The target is Type-4 uracil-DNA glycosylase: MSSNAGRRAVFLDEMGVGPLWTRRDAHVARVEDTAASADTNSPDTGTAADQPRIASTTAMPATVDMDDLPWTDVQLDGPPKAPSAPEVAQMNWIQLKASVAGCVKCDLCQGRTHTVFGVGDEKAKWLFIGEGPGRNEDLQGEPFVGQAGKLLDNMLRAIGLQRGQNAYIANIVKCRPTDASGKDRPPTAQETEVCLPYLERQIALIQPTVLVALGKTAALTLLGLDPDTPVSRLRGKVHRYADRPLIVTYHPAYLLRNMPDKRKAWEDLSLAMQIYAGAD

The starting design is a 92-residue minibinder: SLMHQLAFFMSGPFEQLFEDFLEFFLSIIEQVDDEDGDDILDEFFRRIKELVKELVEKVMRAESNEEIKRIVEEAMEKMQEALEEYKRRKSQ

This is the structural model for those sequences.
């Protein structure tokens, strides 16, 4: 509440410069955040051309100890035994976090340091969806913590949001995809399919008003589209996912290397704001 | 907000230039007297807001690094001119 502030304080608040901005002679606002270049680790750049869509295989079950089963004939020639863990679609928030933290449903578990569950306001009206963790995210267990994450934070603030204030951030896959040499790569269609139920459950638990896909891999996965589909055809339109509006824009790592396209990203965020306001 | 929009467009290679602009902007705003019902102050704030809005629009459309630097420097010059006009009017 700033109704008792002087004219200067009111003006600064209107401009978006609150008390967290201080003069340089008092201290340096930010000298060096992370020197790492997250933009070189972005999996979003230009890799879709050679990856055919692979028909899914259902991975992995929690195994049931055969000694725990009754000594009845229910084991005859039947189908696989029922899993001992709750279905992802039925998990509460605590169960979901635990399941993601220990997940071994696809081979990405072998190359990760930490899973990256997501971060933000668990009752957010806005959910931002990226592709998957990069190196810094994998090491820290949080999404978008590098230079691309700083840009995303600026995008959120530009539309009146913050990670803990009406915004939640998650990725399609929760584990860092790497190739045999340890270098970042895009997730495969199989890896995205196996991991996607976690995101679907996060959406169901958060109940956001609007979804924003950050980059090609996230957009194509959510829309179920051909890997050859360009992002430019998906921007400027209101899509649907999980019965919610979905806006497609560029991945922040791409924008760091393609400054002129920030204007297009601003158009996409403006469209998302219009949809959000109209949902009232 | 205008300043958060500017921060977005200047993220990455222009982050230091944005920080320098923000420090300059704050130094300009700190030099005015904060009084009720002062038309000169209101006109000053309106002018500064117009200059920042123009800056955001020009940065959004800019096509080169040198253009970004020139646009920011021009905005700072105009803000300094606005401050000097404010001081001149307040001294009369």
């Amino acid at each position: 509440m700033s109704s008792n502030a002087g004219r200067r304080a009111v003006f600064l608040d209107e401009m978006g410069v609150g008390p967290l901005w201080t003069r340089r002679d008092a201290h340096v606002a930010r000298v060096e955040d992370t020197a790492a270049s997250a933009d070189t680790n972005s999996p979003d750049t230009g890799t879709a051309a050679d990856q055919p869509r692979i028909a899914s295989t259902t991975a992995m079950p929690a195994t049931v100890d055969m000694d725990d089963l009754p000594w009845t004939d229910v084991q005859l020639d039947g189908p696989p035994k029922a899993p001992s863990a709750p279905e992802v679609a039925q998990m509460n928030w605590i169960q979901l976090k635990a399941s993601v933290a220990g997940c071994v449903k696809c081979d990405l578990c072998q190359g990760r340091t930490h899973t990256v569950f997501g971060v933000g306001d668990e009752k957010a009206k806005w959910l931002f969806i990226g592709e998957g963790p990069g190196r810094n995210e994998d090491l820290q267990g949080e999404p978008f913590v590098g230079q691309a994450g700083k840009l995303l934070d600026n995008m959120l603030r530009a539309i009146g949001l913050q990670r803990g204030q009406n915004a939640y951030i998650a990725n399609i896959v929760k584990c860092r995809p790497t190739d045999a040499s340890g270098k970042d790569r895009p997730p495969t269609a199989q890896e995205t399919e196996v991991c996607l139920p976690y995101l679907e459950r996060q959406i169901a638990l958060i109940q956001p008003t609007v979804l924003v896909a950050l980059g090609k891999t996230a957009a194509l996965t959510l829309l179920g589209l051909d890997p050859d589909t360009p992002v430019s055809r998906l921007r400027g339109k209101v899509h649907r996912y999980a019965d919610r509006p979905l806006i497609v824009t560029y991945h922040p790592a791409y924008l760091l290397r393609n400054m002129p396209d920030k204007r297009k990203a601003w158009e996409d965020l403006s469209l998302a704001m219009q949809i959000y306001a109209g949902a009232d | 907000s205008l300043m958060h929009q500017l921060a977005f467009f200047m993220s990455g290679p222009f982050e230091q230039l944005f920080e320098d602009f923000l420090e300059f902007f704050l130094s300009i705003i700190e030099q005015v007297d904060d009084e009720d019902g002062d038309d000169i102050l209101d006109e000053f704030f309106r002018r500064i807001k117009e200059l920042v809005k123009e800056l955001v629009e020009k940065v959004m459309r800019a096509e080169s690094n040198e253009e970004i630097k020139r646009i920011v420097e021009e905005a700072m010059e105009k803000m300094q001119e606005a401050l000097e006009e404010y001081k001149r009017r307040k001294s009369q």

The site has two parts. Near the target's N-terminus, a helix offers hydrophobic F11, L12 and M15, flanked by charged R7, R8 and E14. Later helices form a second surface around L151, N154, M155, K262 and W266. All structures and outcomes here are computed, and none has been checked by experiment.

The first candidate carries D42->E and F45->Y in binder helix 3. D42 forms a salt bridge with target R7, and F45 rests against target R7, R8 and F11. Together, the replacements yield a binder predicted to be about equivalent to the start, which remains the running best. E42 keeps the bridge and Y45 still meets R7 and F11, so preserving the charge and the ring appears sufficient.

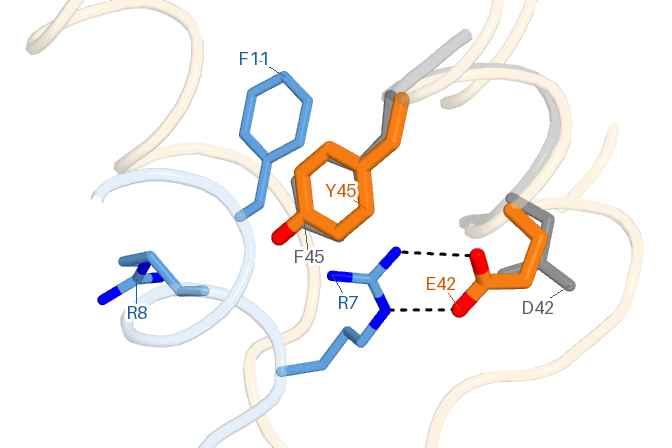
D42->E and F45->Y beside target R7, R8 and F11, with old side chains gray, new ones orange and target residues blue. Only one of the repeated predictions is pictured each time, with dashes for its possible hydrogen bonds; the description keeps to bonds found in a majority of the models.

The next pairs F8->A in helix 1 with L22->F in helix 2. Binder F8 nestles among target L151, N154, M155 and K262, while L22 touches target V17 and W21. Relative to the running best, the pair makes a far poorer predicted binder. No reliable pose emerges. Alanine may leave a hydrophobic gap, or the larger residue at 22 may crowd its neighbours.

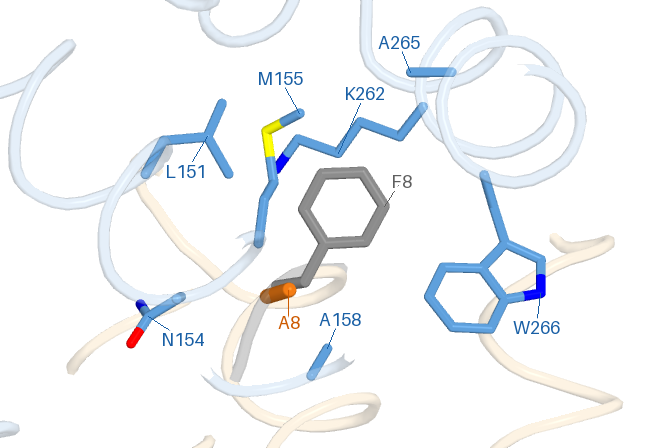
F8->A among target L151, N154, M155, K262 and W266.

Another candidate combines D20->K, F25->P, V32->L and D34->V. In binder helix 2, D20 pairs with target R24, and F25 covers target F11, L12 and M15. In the following loop, V32 hydrogen-bonds through its backbone to target R8, and D34 bonds to the backbone of target R7 and R8. The predicted effect on binding is strongly negative. The binder cannot be placed with confidence. Proline may break the helix, and losing both aspartates could add to the damage.

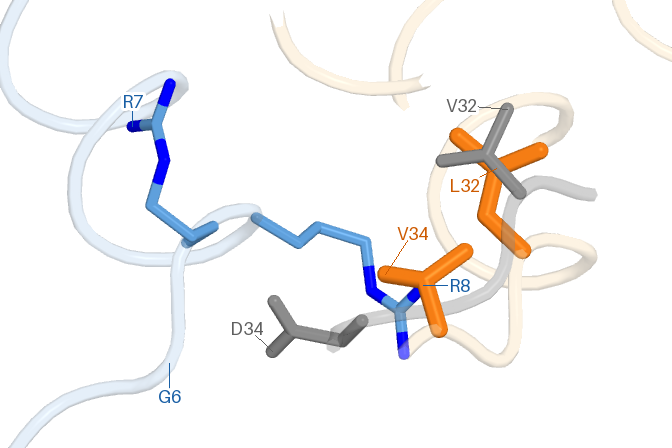
D34->V and V32->L near target G6, R7 and R8, with the variant laid onto the earlier design's pose.

Next come S11->D, E23->W, I29->A and E35->P. Binder loop residue S11 hydrogen-bonds to target N154 and K262, and I29 lies against target R8, F11 and L12. Binder E23 and E35 only graze target R24 and R7, respectively. With these replacements, the binder's hold is expected to loosen. D11 keeps the hydrogen bonds, W23 and P35 make no lasting contact, and A29 scarcely reaches the target. Lost packing at 29 is a plausible cause, though it is not isolated.

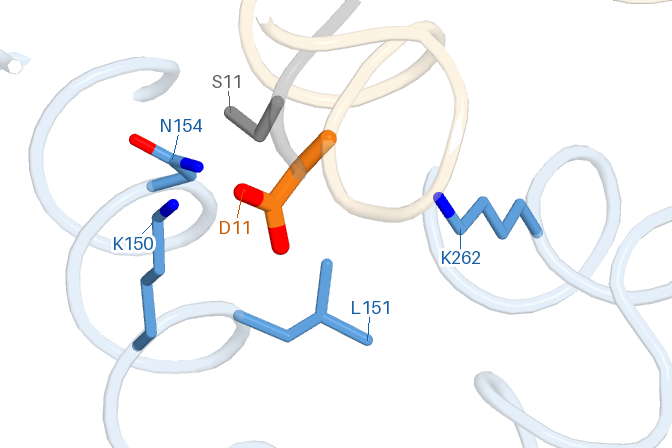
S11->D beside target K150, L151, N154 and K262.

F8->W and F9->W enlarge adjacent rings in binder helix 1, where F8 sits by target L151 and M155, and F9 leans on target K262 and W266. According to the prediction, this candidate binds far worse than the running best. Yet the old contacts persist, W8 adds target A265 and W266, and W9 adds target R263. The contacts do not explain the result, though the bulkier rings may fit with strain.

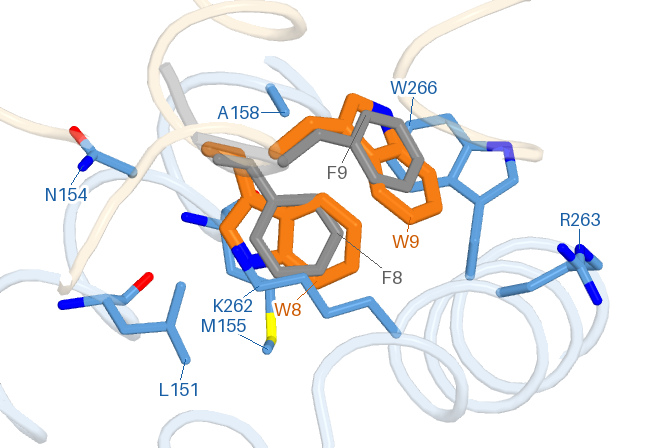
F8->W and F9->W among target L151, M155, K262, R263 and W266.

S1->G and E23->R alter binder residues that merely brush the target, S1 around M15 and G16, and E23 at R24. Modelled binding resembles that of the running best. G1 remains marginal and the new arginine finds no steady partner, suggesting that neither side chain contributes much.

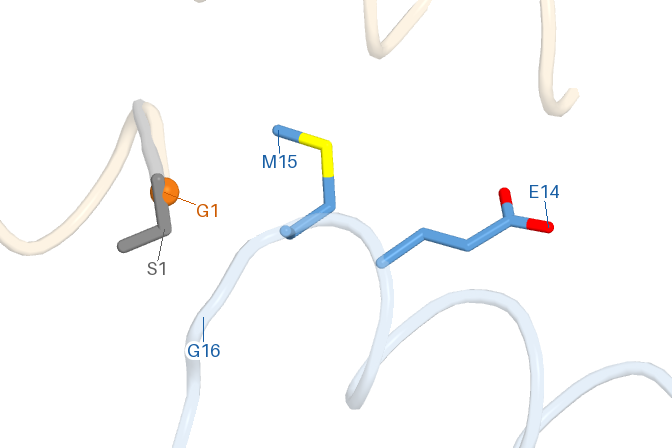
S1->G near target E14, M15 and G16.

The following candidate carries Q5->I and K49->R. Binder Q5, in helix 1, touches target W266, and K49, in helix 3, lies along target F11 and M15. These replacements yield a tighter predicted binder, and both are carried forward in a new running best. I5 offers W266 a nonpolar surface, while R49 keeps its packing and adds a salt bridge to target E14. Elsewhere, binder E23 pairs with target R23, and binder M60 shifts from target R263 to W266. Either replacement could account for the gain.

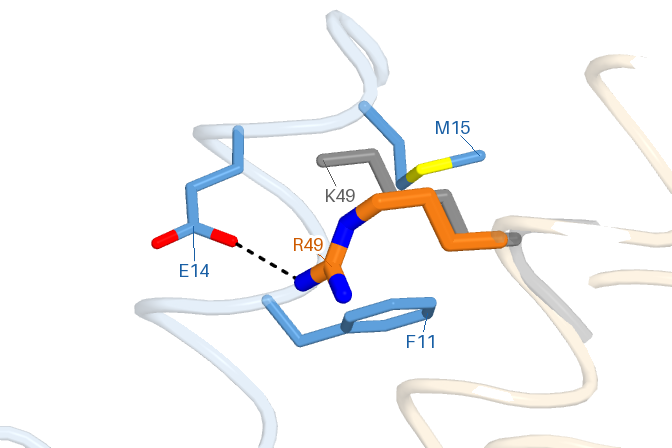
K49->R beside target F11, E14 and M15.

A7->H and L41->M change binder residues in helices 1 and 3 that touch target W21 and R7, respectively. Relative to the running best, they make a roughly equivalent binder in the prediction. H7 now meets target N154 and M41 stays on R7, so the new contacts seem to be worth about as much as the old.

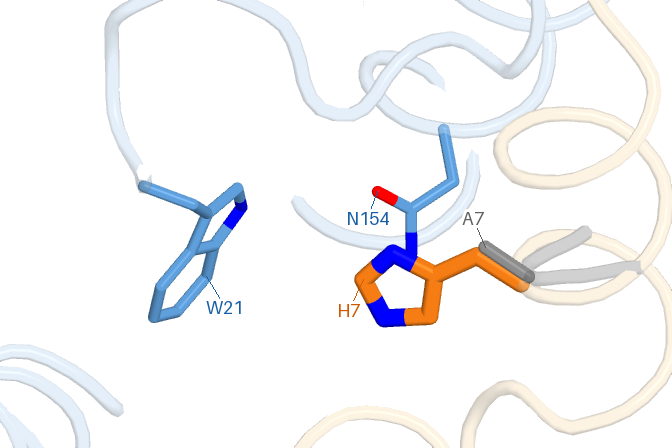
A7->H with target W21 and N154.

Next are M3->L and E19->R. Binder M3 shares a backbone hydrogen bond with target M15 and touches target V17 and W21, while E19, in helix 2, has no regular partner. The computed effect on binding is about neutral. L3 moves its packing to M15, and R19 only skims target R30. The backbone bond survives, which may explain the tolerance.

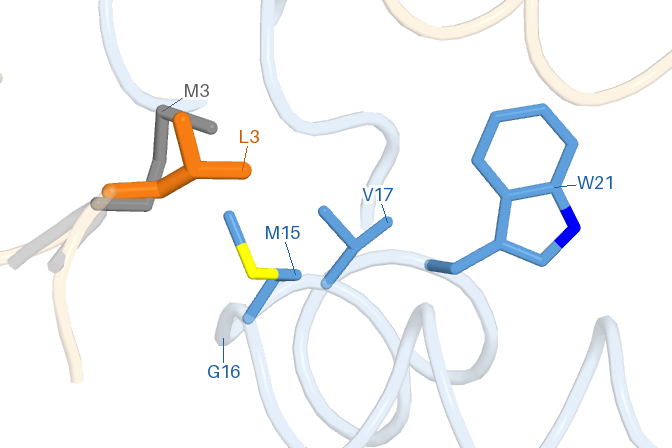
M3->L near target M15, G16, V17 and W21.

Another candidate brings together E15->K, L26->K, F45->Y and M60->W. Binder E15 forms a salt bridge with target K150, L26 touches target L12 and R23, F45 covers target R7, R8 and F11, and M60 meets target W266. With this set present, the hold is predicted to loosen greatly. K15 loses the bridge, K26 shifts to target V17, Y45 loses R8, and W60 adds target R263. Helix 2 also lets go of target W21. Since Y45 is tolerated in the first candidate, suspicion falls on the others, particularly the lysines placed near positive target residues.

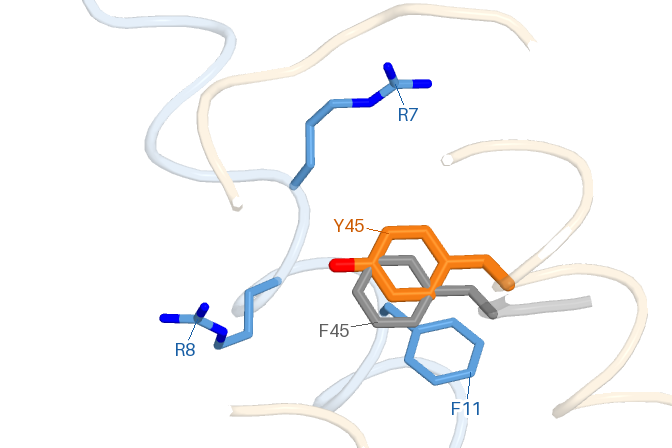
F45->Y beside target R7, R8 and F11.

The next set is L26->V, I48->Q, S64->T and I68->V. Binder L26 touches target L12 and R23, I48 in helix 3 meets target F11, and I68 in helix 4 meets target M259. S64 sits in a loop without a steady contact. According to the prediction, this candidate binds better, so all four replacements join the running best. Q48 and V68 keep their partners, V26 lightly touches target L12 and V17, and T64 just reaches M259. Binder M3, S11 and V32 gain packing against target G16, L151 and R8, respectively. The binder may settle more comfortably as a whole, but no single replacement can be credited.

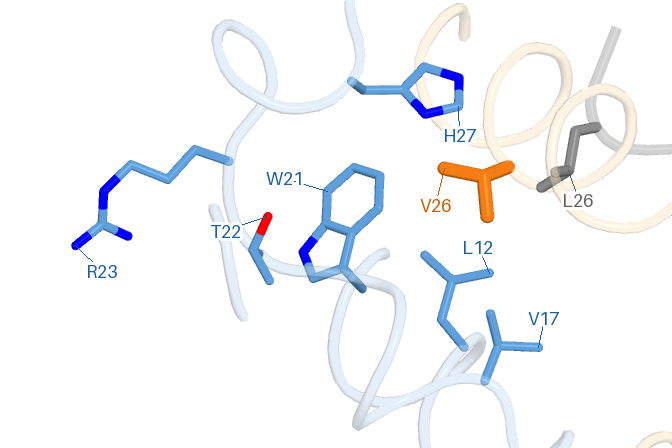
L26->V near target L12, V17, W21 and R23.

F8->M, F9->E, F25->L and D36->I come next. Binder F8 and F9 occupy the surface running from target L151 to W266, F25 lies on target F11 and L12, and loop residue D36 grazes target R7. Predicted binding trails far behind that of the running best. There is no dependable pose to inspect, but removing three aromatic rings, one in exchange for a charge, probably costs much of the hydrophobic fit.

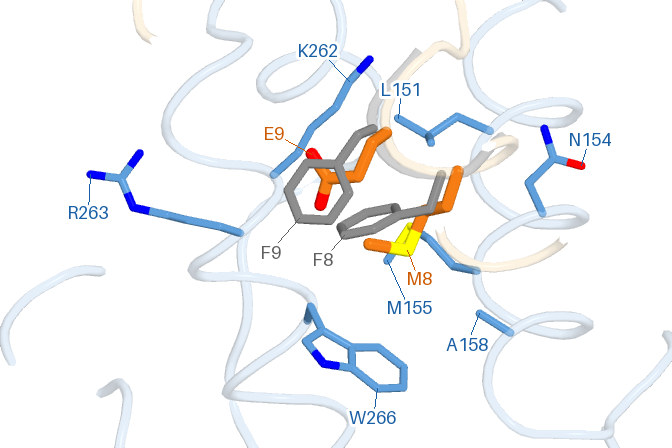
F8->M and F9->E among target L151, M155, K262, R263 and W266.

A further candidate carries L2->N, E15->M, D36->E and F45->V. Binder L2 rests on target M15, and F45 on target R7, R8 and F11, while binder E15 and D36 now make little or no contact. The replacements yield a much looser predicted binder. N2 hardly reaches its partner, V45 retains only F11, and the other two stay peripheral. Binder R49 also slips off target M15. Reduced cover of the target's N-terminal helix is the likely cost.

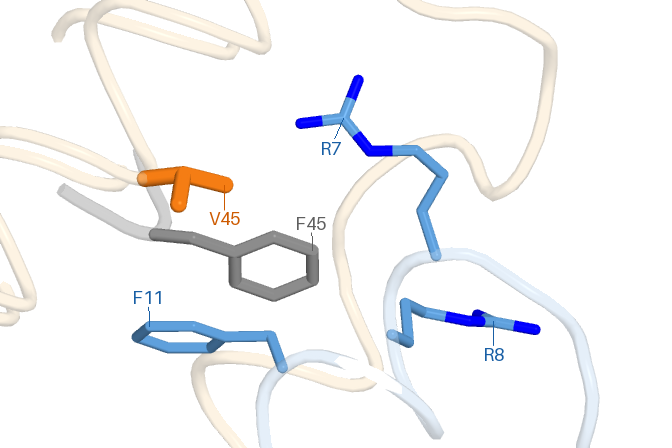
F45->V beside target R7, R8 and F11.

D33->M changes a binder loop residue with no stable contact, and F45->P accompanies it, replacing the ring that lies on target R7, R8 and F11. Relative to the running best, the pair makes a poorer predicted binder. P45 loses touch with the target, and binder V32 and D34 lose their hydrogen bonds to R8. M33 takes up the ring's former partners, which may partly offset a proline in helix 3.

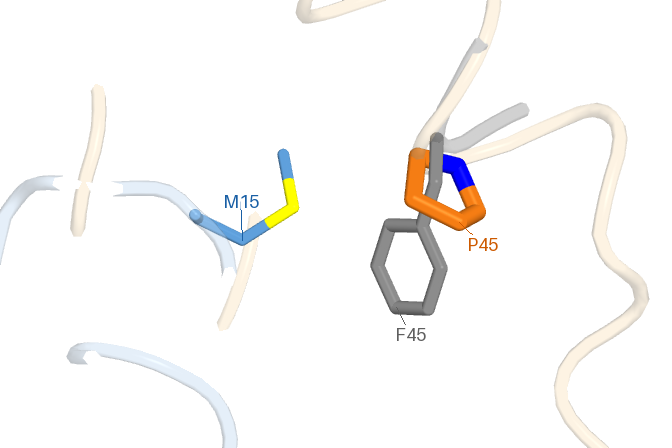
F45->P with target M15, the old binder laid onto the new pose.

The best design overall carries Q5->I, L26->V, I48->Q, K49->R, S64->T and I68->V. Its interface is modelled with confidence, and it is predicted to bind far better than the start.

Its sequence is: SLMHILAFFMSGPFEQLFEDFLEFFVSIIEQVDDEDGDDILDEFFRRQRELVKELVEKVMRAETNEEVKRIVEEAMEKMQEALEEYKRRKSQ

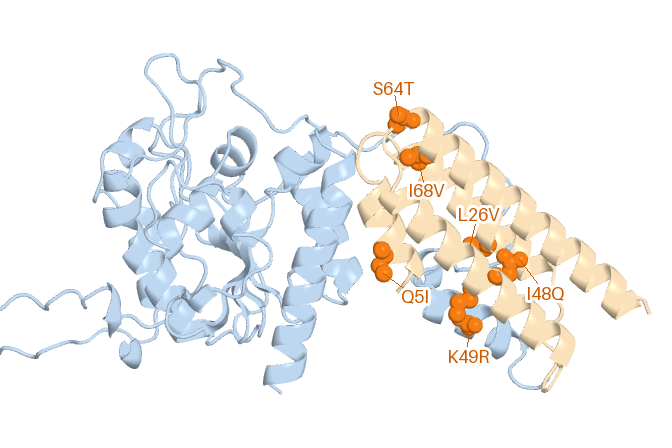
The whole final complex, with the target pale blue, the binder pale orange and side chains that differ from the start as orange spheres.

For this target, the predictions favor hydrophobic cover on both surfaces. On one, binder F8 and F9 fit against target L151, M155, K262 and W266, with I5 alongside. On the other, binder F25, I29 and an aromatic ring at 45 surround target F11. Polar contacts frame this core: an acid at binder 42 for target R7, binder D34 for target R8, binder R49 for target E14, and a small hydrogen-bonding residue at binder 11 for target N154.

Binder positions 1, 3, 7, 19 and 41 appear more forgiving. The predictions disfavor candidates that resize the rings at 8 and 9, shrink 29 or 45, put proline in a contacting helix, or place lysine at 15 and 26. Each of those replacements is tested only in company, so the warnings are firmer for the combinations than for any one change.